Q: The target is a nucleotidyltransferase from the Bacteroidota/Chlorobiota group: MDKKYALNIAKRFSAEIKNIISAENVILFGSYAKGNYHKWSDIDIAIIVKNSNFDYFDIYKKLGAITLKLDTRIEPIIMDRTKDYSGFIESIKKEGIVIRS

The starting binder is a nanobody, numbered sequentially: QVQLVETGGGLVQPGGSLRLSCTASGFSISMFWMTWYRQAPGKQRELVAVINMSGSSTNYTDSVRGRFTISRDNTKNMVYLQMNSLKPEDTAVYYCNVFDSNSWGQGTQVTVSS

A model of the two together, with the target as the first chain:
Amino acid sequence: MDKKYALNIAKRFSAEIKNIISAENVILFGSYAKGNYHKWSDIDIAIIVKNSNFDYFDIYKKLGAITLKLDTRIEPIIMDRTKDYSGFIESIKKEGIVIRS
Amino acid sequence: QVQLVETGGGLVQPGGSLRLSCTASGFSISMFWMTWYRQAPGKQRELVAVINMSGSSTNYTDSVRGRFTISRDNTKNMVYLQMNSLKPEDTAVYYCNVFDSNSWGQGTQVTVSS
């Protein structure tokens, strides 16, 4: 698996989640974005939302079903842009690759 | 019956090390991004470290980067925080949690003092 593949999977994942969650941003980050990946590295995908007024358990269950369909190495994380994660969102935006929603 | 229990805190001199453990029961941590938070007296709880589901990707708040290491053992349902080169400003109650969960355990006290 290489960076082109990870980008393609992230784009497909971003398209698949449109009916489940209203993402402000979808960002590929971690080893693939930094360029220090290996062939079985996870595909870390941040889903930035304006608010978290939904059932997190239900949403993650639906996200899991999509990862089973696309690639089980996808590791989605939902982040509410109004919450304080000690700079984690900012770090992801700085180092990550923005994927179209 | 979902529970996270933090252990391994204690009193340590500046420059010392501690390893915190978090034991999960009632669910599998393998399905979640896991975190360590800390809260010093009179301050807001702050995110210290994050680890993805497999353990291959981590992130840290700037004040601990290079000194603290988060890790996980999904077969034992445990999360760890290795804390090296401890400073007095690391003194806090440390909490393990599922990312973005509002449900907190009792935490474990870390005190760094000469």

Every structure and binding outcome here is computed rather than measured.

Does the candidate with arginine in place of Met53 and asparagine in place of Asp100 weaken or strengthen the association?

A: It is predicted to weaken it, so the starting design remains the baseline. Arg53 adds a salt bridge to target Glu75, while Asn100 loses the one to target Lys83. Either mutation could be responsible.

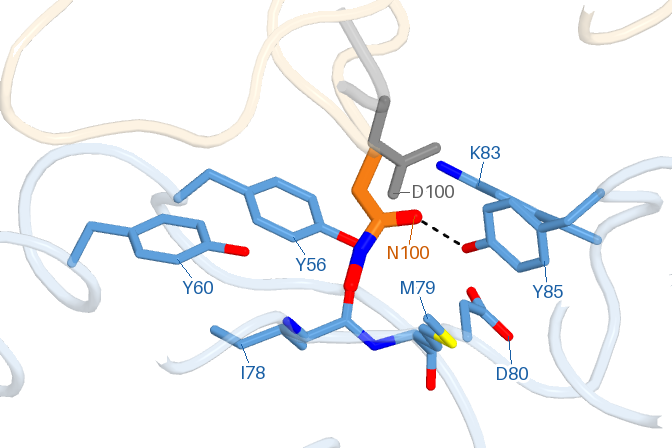
Asparagine (orange) in place of binder Asp100 (gray), with target residues in blue, including Tyr56, Lys83 and Tyr85. These views use one predicted model apiece and draw its polar contacts as dashes; the text goes by what most predictions agree on, which may be fewer bonds.

Q: How would arginine in place of Asn52 and serine in place of Asp100 change the binder's interaction?

A: They would weaken it greatly, by prediction. Arg52 forms salt bridges with target Asp42, Asp44 and Glu75, but binder Trp33 loses its hydrogen bond to the target's Pro76 backbone, and the bridge to target Lys83 disappears. Arginine's bulk may outweigh its complementary charge.

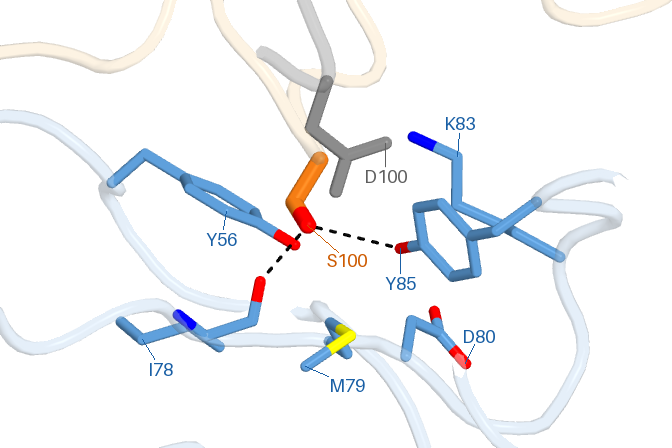
Serine in place of binder Asp100, near target Tyr56, Lys83 and Tyr85.

Q: Does arginine in place of Asn52 strengthen binding when the binder also has asparagine in place of Asp100?

A: No, predicted binding gets much weaker. Arg52 pairs with target Asp44 and Glu75, but binder Trp33 loses the same hydrogen bond. Asn100 makes only a backbone hydrogen bond with target Lys83.

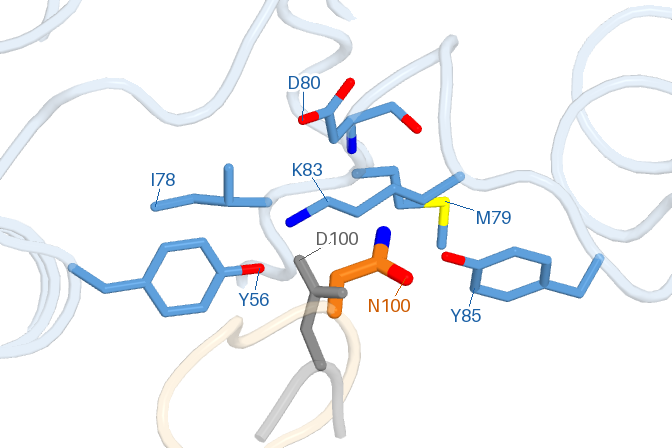
Asparagine in place of binder Asp100, near target Tyr56, Lys83 and Tyr85.

Q: Does the candidate with lysine in place of Trp33 and leucine in place of Asp100 bind more weakly or more strongly?

A: Far more weakly in the prediction, which cannot place the binder reliably. Tryptophan's broad ring rests against target Phe29, Asp44, Glu75 and Ile77. A slender lysine probably cannot cover that surface, though leucine may share the blame.

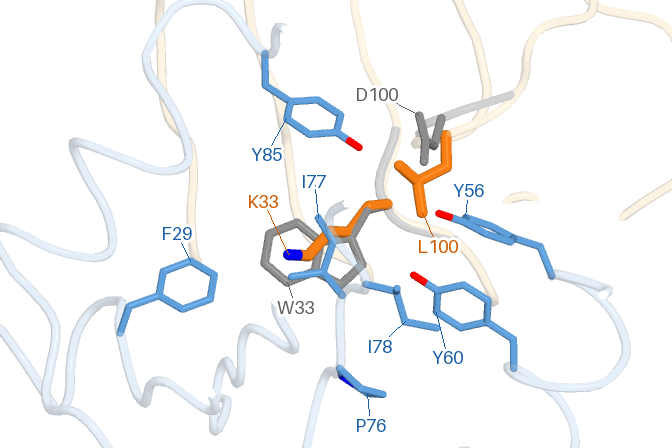
Lysine in place of binder Trp33 and leucine in place of Asp100, laid onto the baseline pose near target Phe29, Tyr56 and Ile77.

Q: What would arginine in place of both Asn52 and Met53 do to the binder's interaction?

A: It is expected to weaken it sharply. Both original residues touch target Glu75, and neighbouring arginines might crowd that spot, but no dependable pose emerges to show it.

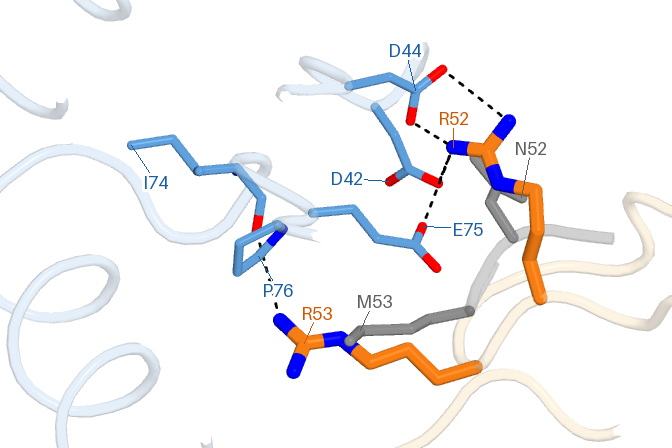
Arginine in place of binder Asn52 and Met53, near target Asp42, Asp44 and Glu75.

Q: Does glycine in place of binder Asn52 strengthen binding?

A: Yes, predicted binding strengthens, and this becomes the baseline. Asparagine's hydrogen bonds to target Asp44 and Glu75 vanish, and glycine only grazes Glu75, so contacts alone don't explain the gain. Glycine may relieve crowding or let the loop bend more comfortably.

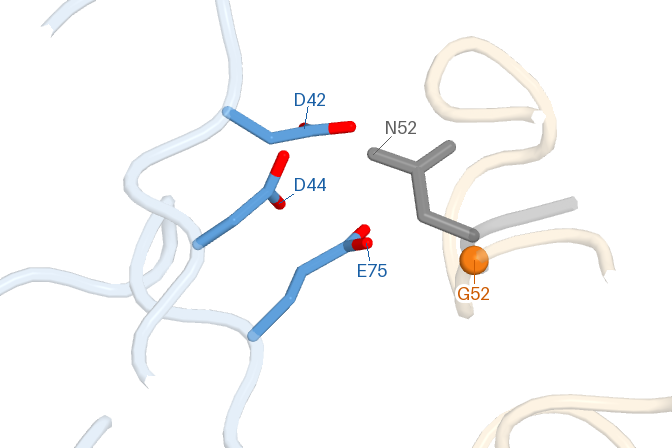
Glycine in place of binder Asn52, near target Asp42, Asp44 and Glu75.

Q: Do glutamate in place of Trp33 and asparagine in place of Ser57 weaken or strengthen the binder's association?

A: They greatly weaken the modelled association, leaving the pose uncertain. The candidate gives up the tryptophan ring and the serine that hydrogen-bonds to target Asp44. Glutamate may also be repelled by target Asp44 and Glu75.

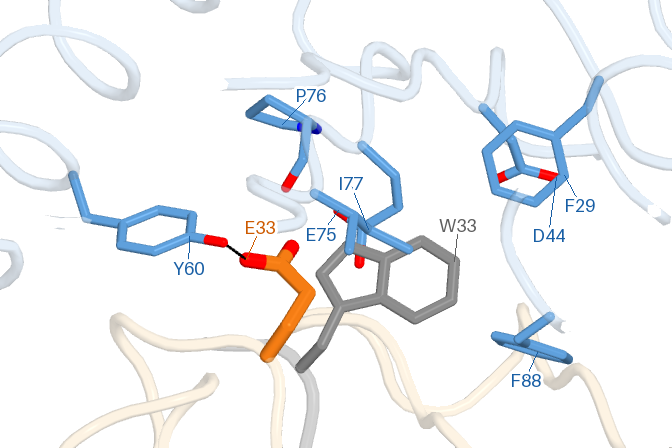
Glutamate in place of binder Trp33, near target Phe29, Asp44, Glu75 and Ile77.

Q: How would tryptophan in place of Phe32 and arginine in place of Phe99 change the binder's interaction?

A: The prediction is a much weaker interaction, with no trustworthy pose. In the baseline, Phe32 lies against target Phe57 and Tyr60, and Phe99 nestles among target Ile77, Met79, Tyr85 and Phe88. A charge plausibly suits that hydrophobic patch poorly, but neither mutation is isolated.

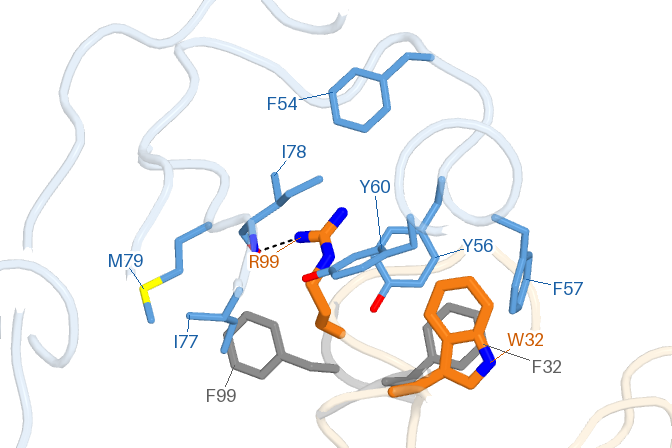
Tryptophan in place of binder Phe32 and arginine in place of Phe99, near target Phe57, Tyr60, Ile77 and Met79.

Q: Does aspartate in place of binder Gly52 strengthen binding?

A: No, computed binding gets far weaker. Aspartate brings negative charge close to target Asp42, Asp44 and Glu75, and binder Ser57 loses its hydrogen bond to that Asp44. Repulsion likely compounds the cost of any side chain here.

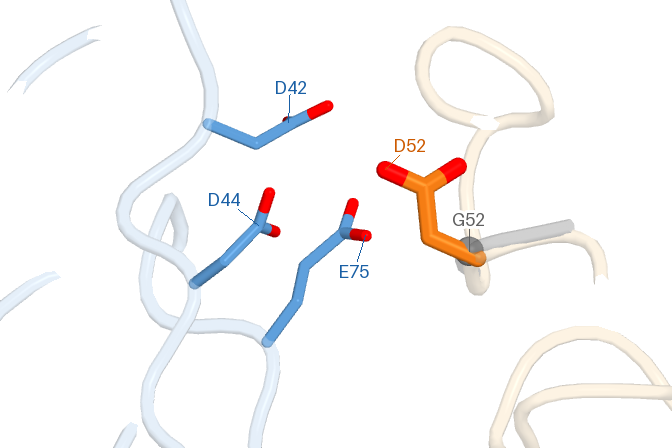
Aspartate in place of binder Gly52, near target Asp42, Asp44 and Glu75.

Q: Does the candidate with arginine in place of Met53 and glycine in place of Asp100 weaken or strengthen the association?

A: It weakens the predicted association greatly. Arg53 gains a salt bridge to target Glu75 but gives up methionine's packing against target Tyr60 and Pro76. Gly100 loses the bridge to target Lys83 and hydrogen bonds to target Tyr56 and Tyr85.

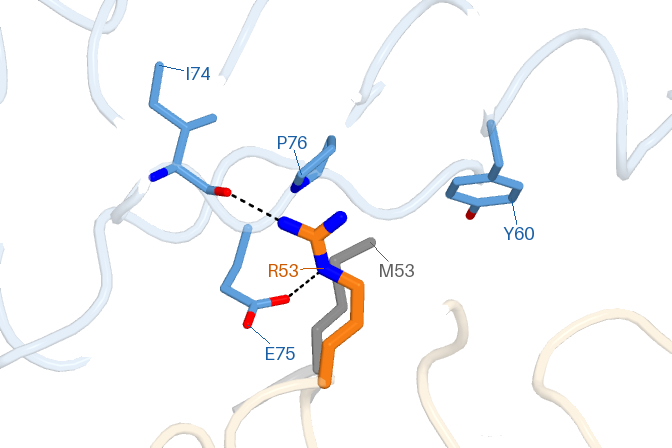
Arginine in place of binder Met53, near target Tyr60, Glu75 and Pro76.

Q: How would glycine in place of binder Ser57 change the interaction?

A: It would be expected to weaken it. Serine's hydroxyl hydrogen-bonds to target Asp44, which glycine hardly reaches. A small hydrogen-bond donor seems to suit that carboxylate.

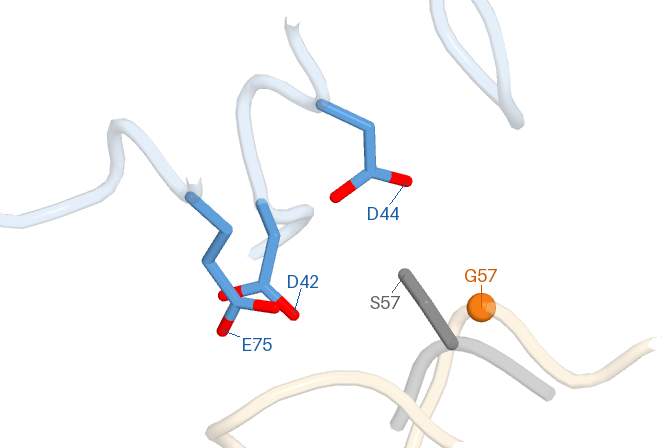
Glycine in place of binder Ser57, near target Asp42, Asp44 and Glu75.

Q: Do arginine in place of Met53 and glycine in place of Ser101 strengthen the binder's hold?

A: No, modelled binding gets weaker. Arg53 again trades packing against target Tyr60 and Pro76 for a bridge to Glu75. Binder position 101 has no stable target contact either way, so arginine is the likelier cause, though glycine could loosen its own loop.

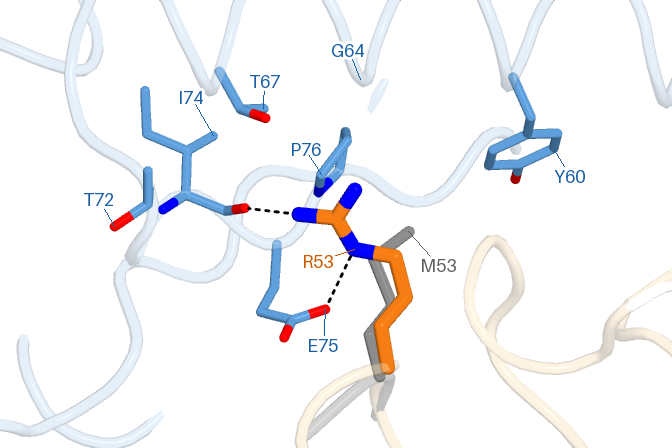
Arginine in place of binder Met53, near target Tyr60, Ile74, Glu75 and Pro76.

Q: Do lysine in place of Met31 and threonine in place of Ser101 weaken or strengthen the binder's association?

A: They are predicted to strengthen it, and both join Gly52 in the baseline. Thr101 and binder Phe32 now pack against target Tyr56, while binder Asp100 stops doing so. Lys31 loses methionine's contact with target Lys61 and merely brushes target Tyr60. Threonine's extra methyl may help, but the credit cannot be divided.

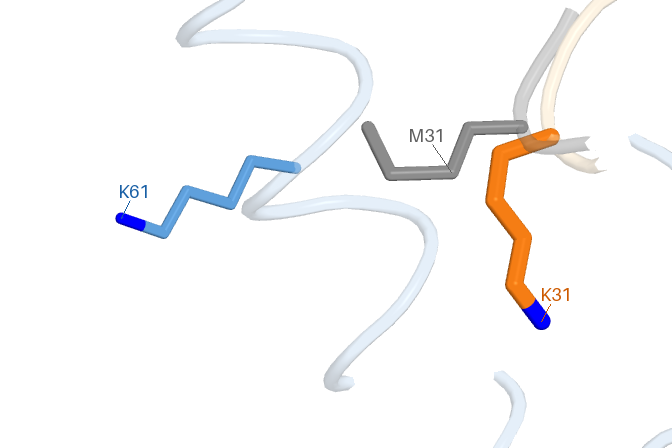
Lysine in place of binder Met31, near target Lys61.

Q: How would aspartate in place of binder Asn102 change the interaction?

A: It likely wouldn't change it, according to the prediction. Neither residue makes lasting contact with the target, and the baseline keeps asparagine.

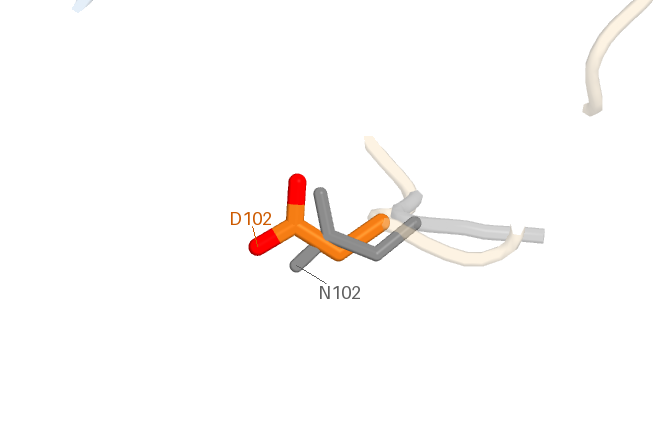
Aspartate in place of binder Asn102, with no target residue close enough to draw.

Q: Do histidine in place of Asn59 and glycine in place of Asp100 strengthen the binder's hold?

A: Yes, predicted binding strengthens, and both enter the baseline. His59 keeps asparagine's contact with target Phe88, adding packing against target Gly87 and a hydrogen bond to the target's Ser86 backbone. Gly100 gives up the bonds to target Lys83 and Tyr85. Histidine's ring may compensate, or glycine's flexibility may itself help.

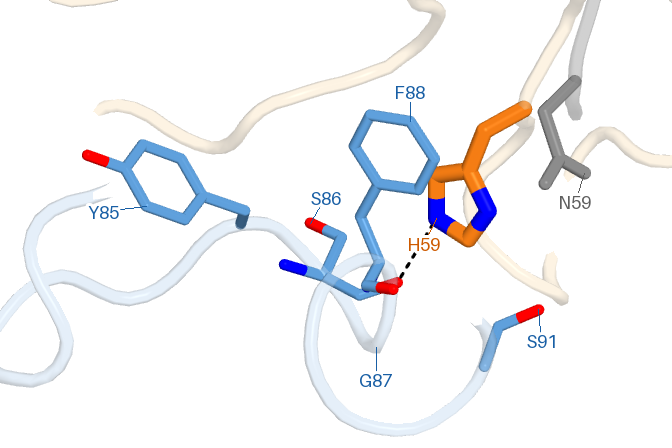
Histidine in place of binder Asn59, near target Ser86, Gly87 and Phe88.

Q: Does lysine in place of binder Met53 weaken or strengthen the association?

A: It weakens the computed association. Lysine keeps the contacts with target Glu75 but not Tyr60 or Pro76, and binder Phe27 loses touch with target Phe57. As with arginine, a charged tip seems less suitable here than nonpolar methionine.

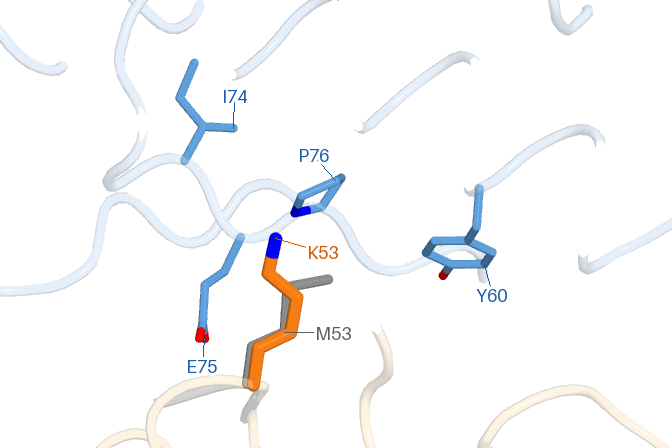
Lysine in place of binder Met53, near target Tyr60, Glu75 and Pro76.

Q: Which design comes out best overall?

A: The baseline carrying Lys31, Gly52, His59, Gly100 and Thr101. It is predicted to bind far better than the start, with a confidently modelled interface.

Its sequence is: QVQLVETGGGLVQPGGSLRLSCTASGFSISKFWMTWYRQAPGKQRELVAVIGMSGSSTHYTDSVRGRFTISRDNTKNMVYLQMNSLKPEDTAVYYCNVFGTNSWGQGTQVTVSS

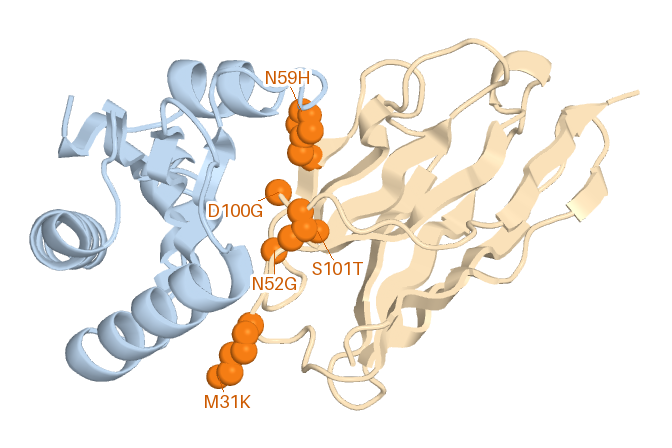
The final complex, with the target pale blue, the binder pale orange and side chains that differ from the start as orange spheres.

Q: What does this target want from a binder?

A: The predictions favor aromatic side chains over its hydrophobic surface: binder Trp33 on target Phe29 and Ile77, binder Phe99 among target Ile77, Met79, Tyr85 and Phe88, and binder Phe27 and Phe32 on target Phe57.

Facing the target's acidic Asp42, Asp44 and Glu75, they favor small neutral binder residues: glycine at 52 and hydrogen-bonding serines at 54, 56 and 57, with nonpolar Met53 alongside. Binder His59 by target Phe88 and binder Thr101 by target Tyr56 also appear useful, though each arrives with another mutation.

They disfavor aspartate at binder position 52, lysine at 53 and glycine at 57. Candidates with arginine at 52 or 53, or a charge at 33 or 99, also fare worse, always with a second mutation present. Even beside this acidic patch, the predictions favor close fit over added salt bridges.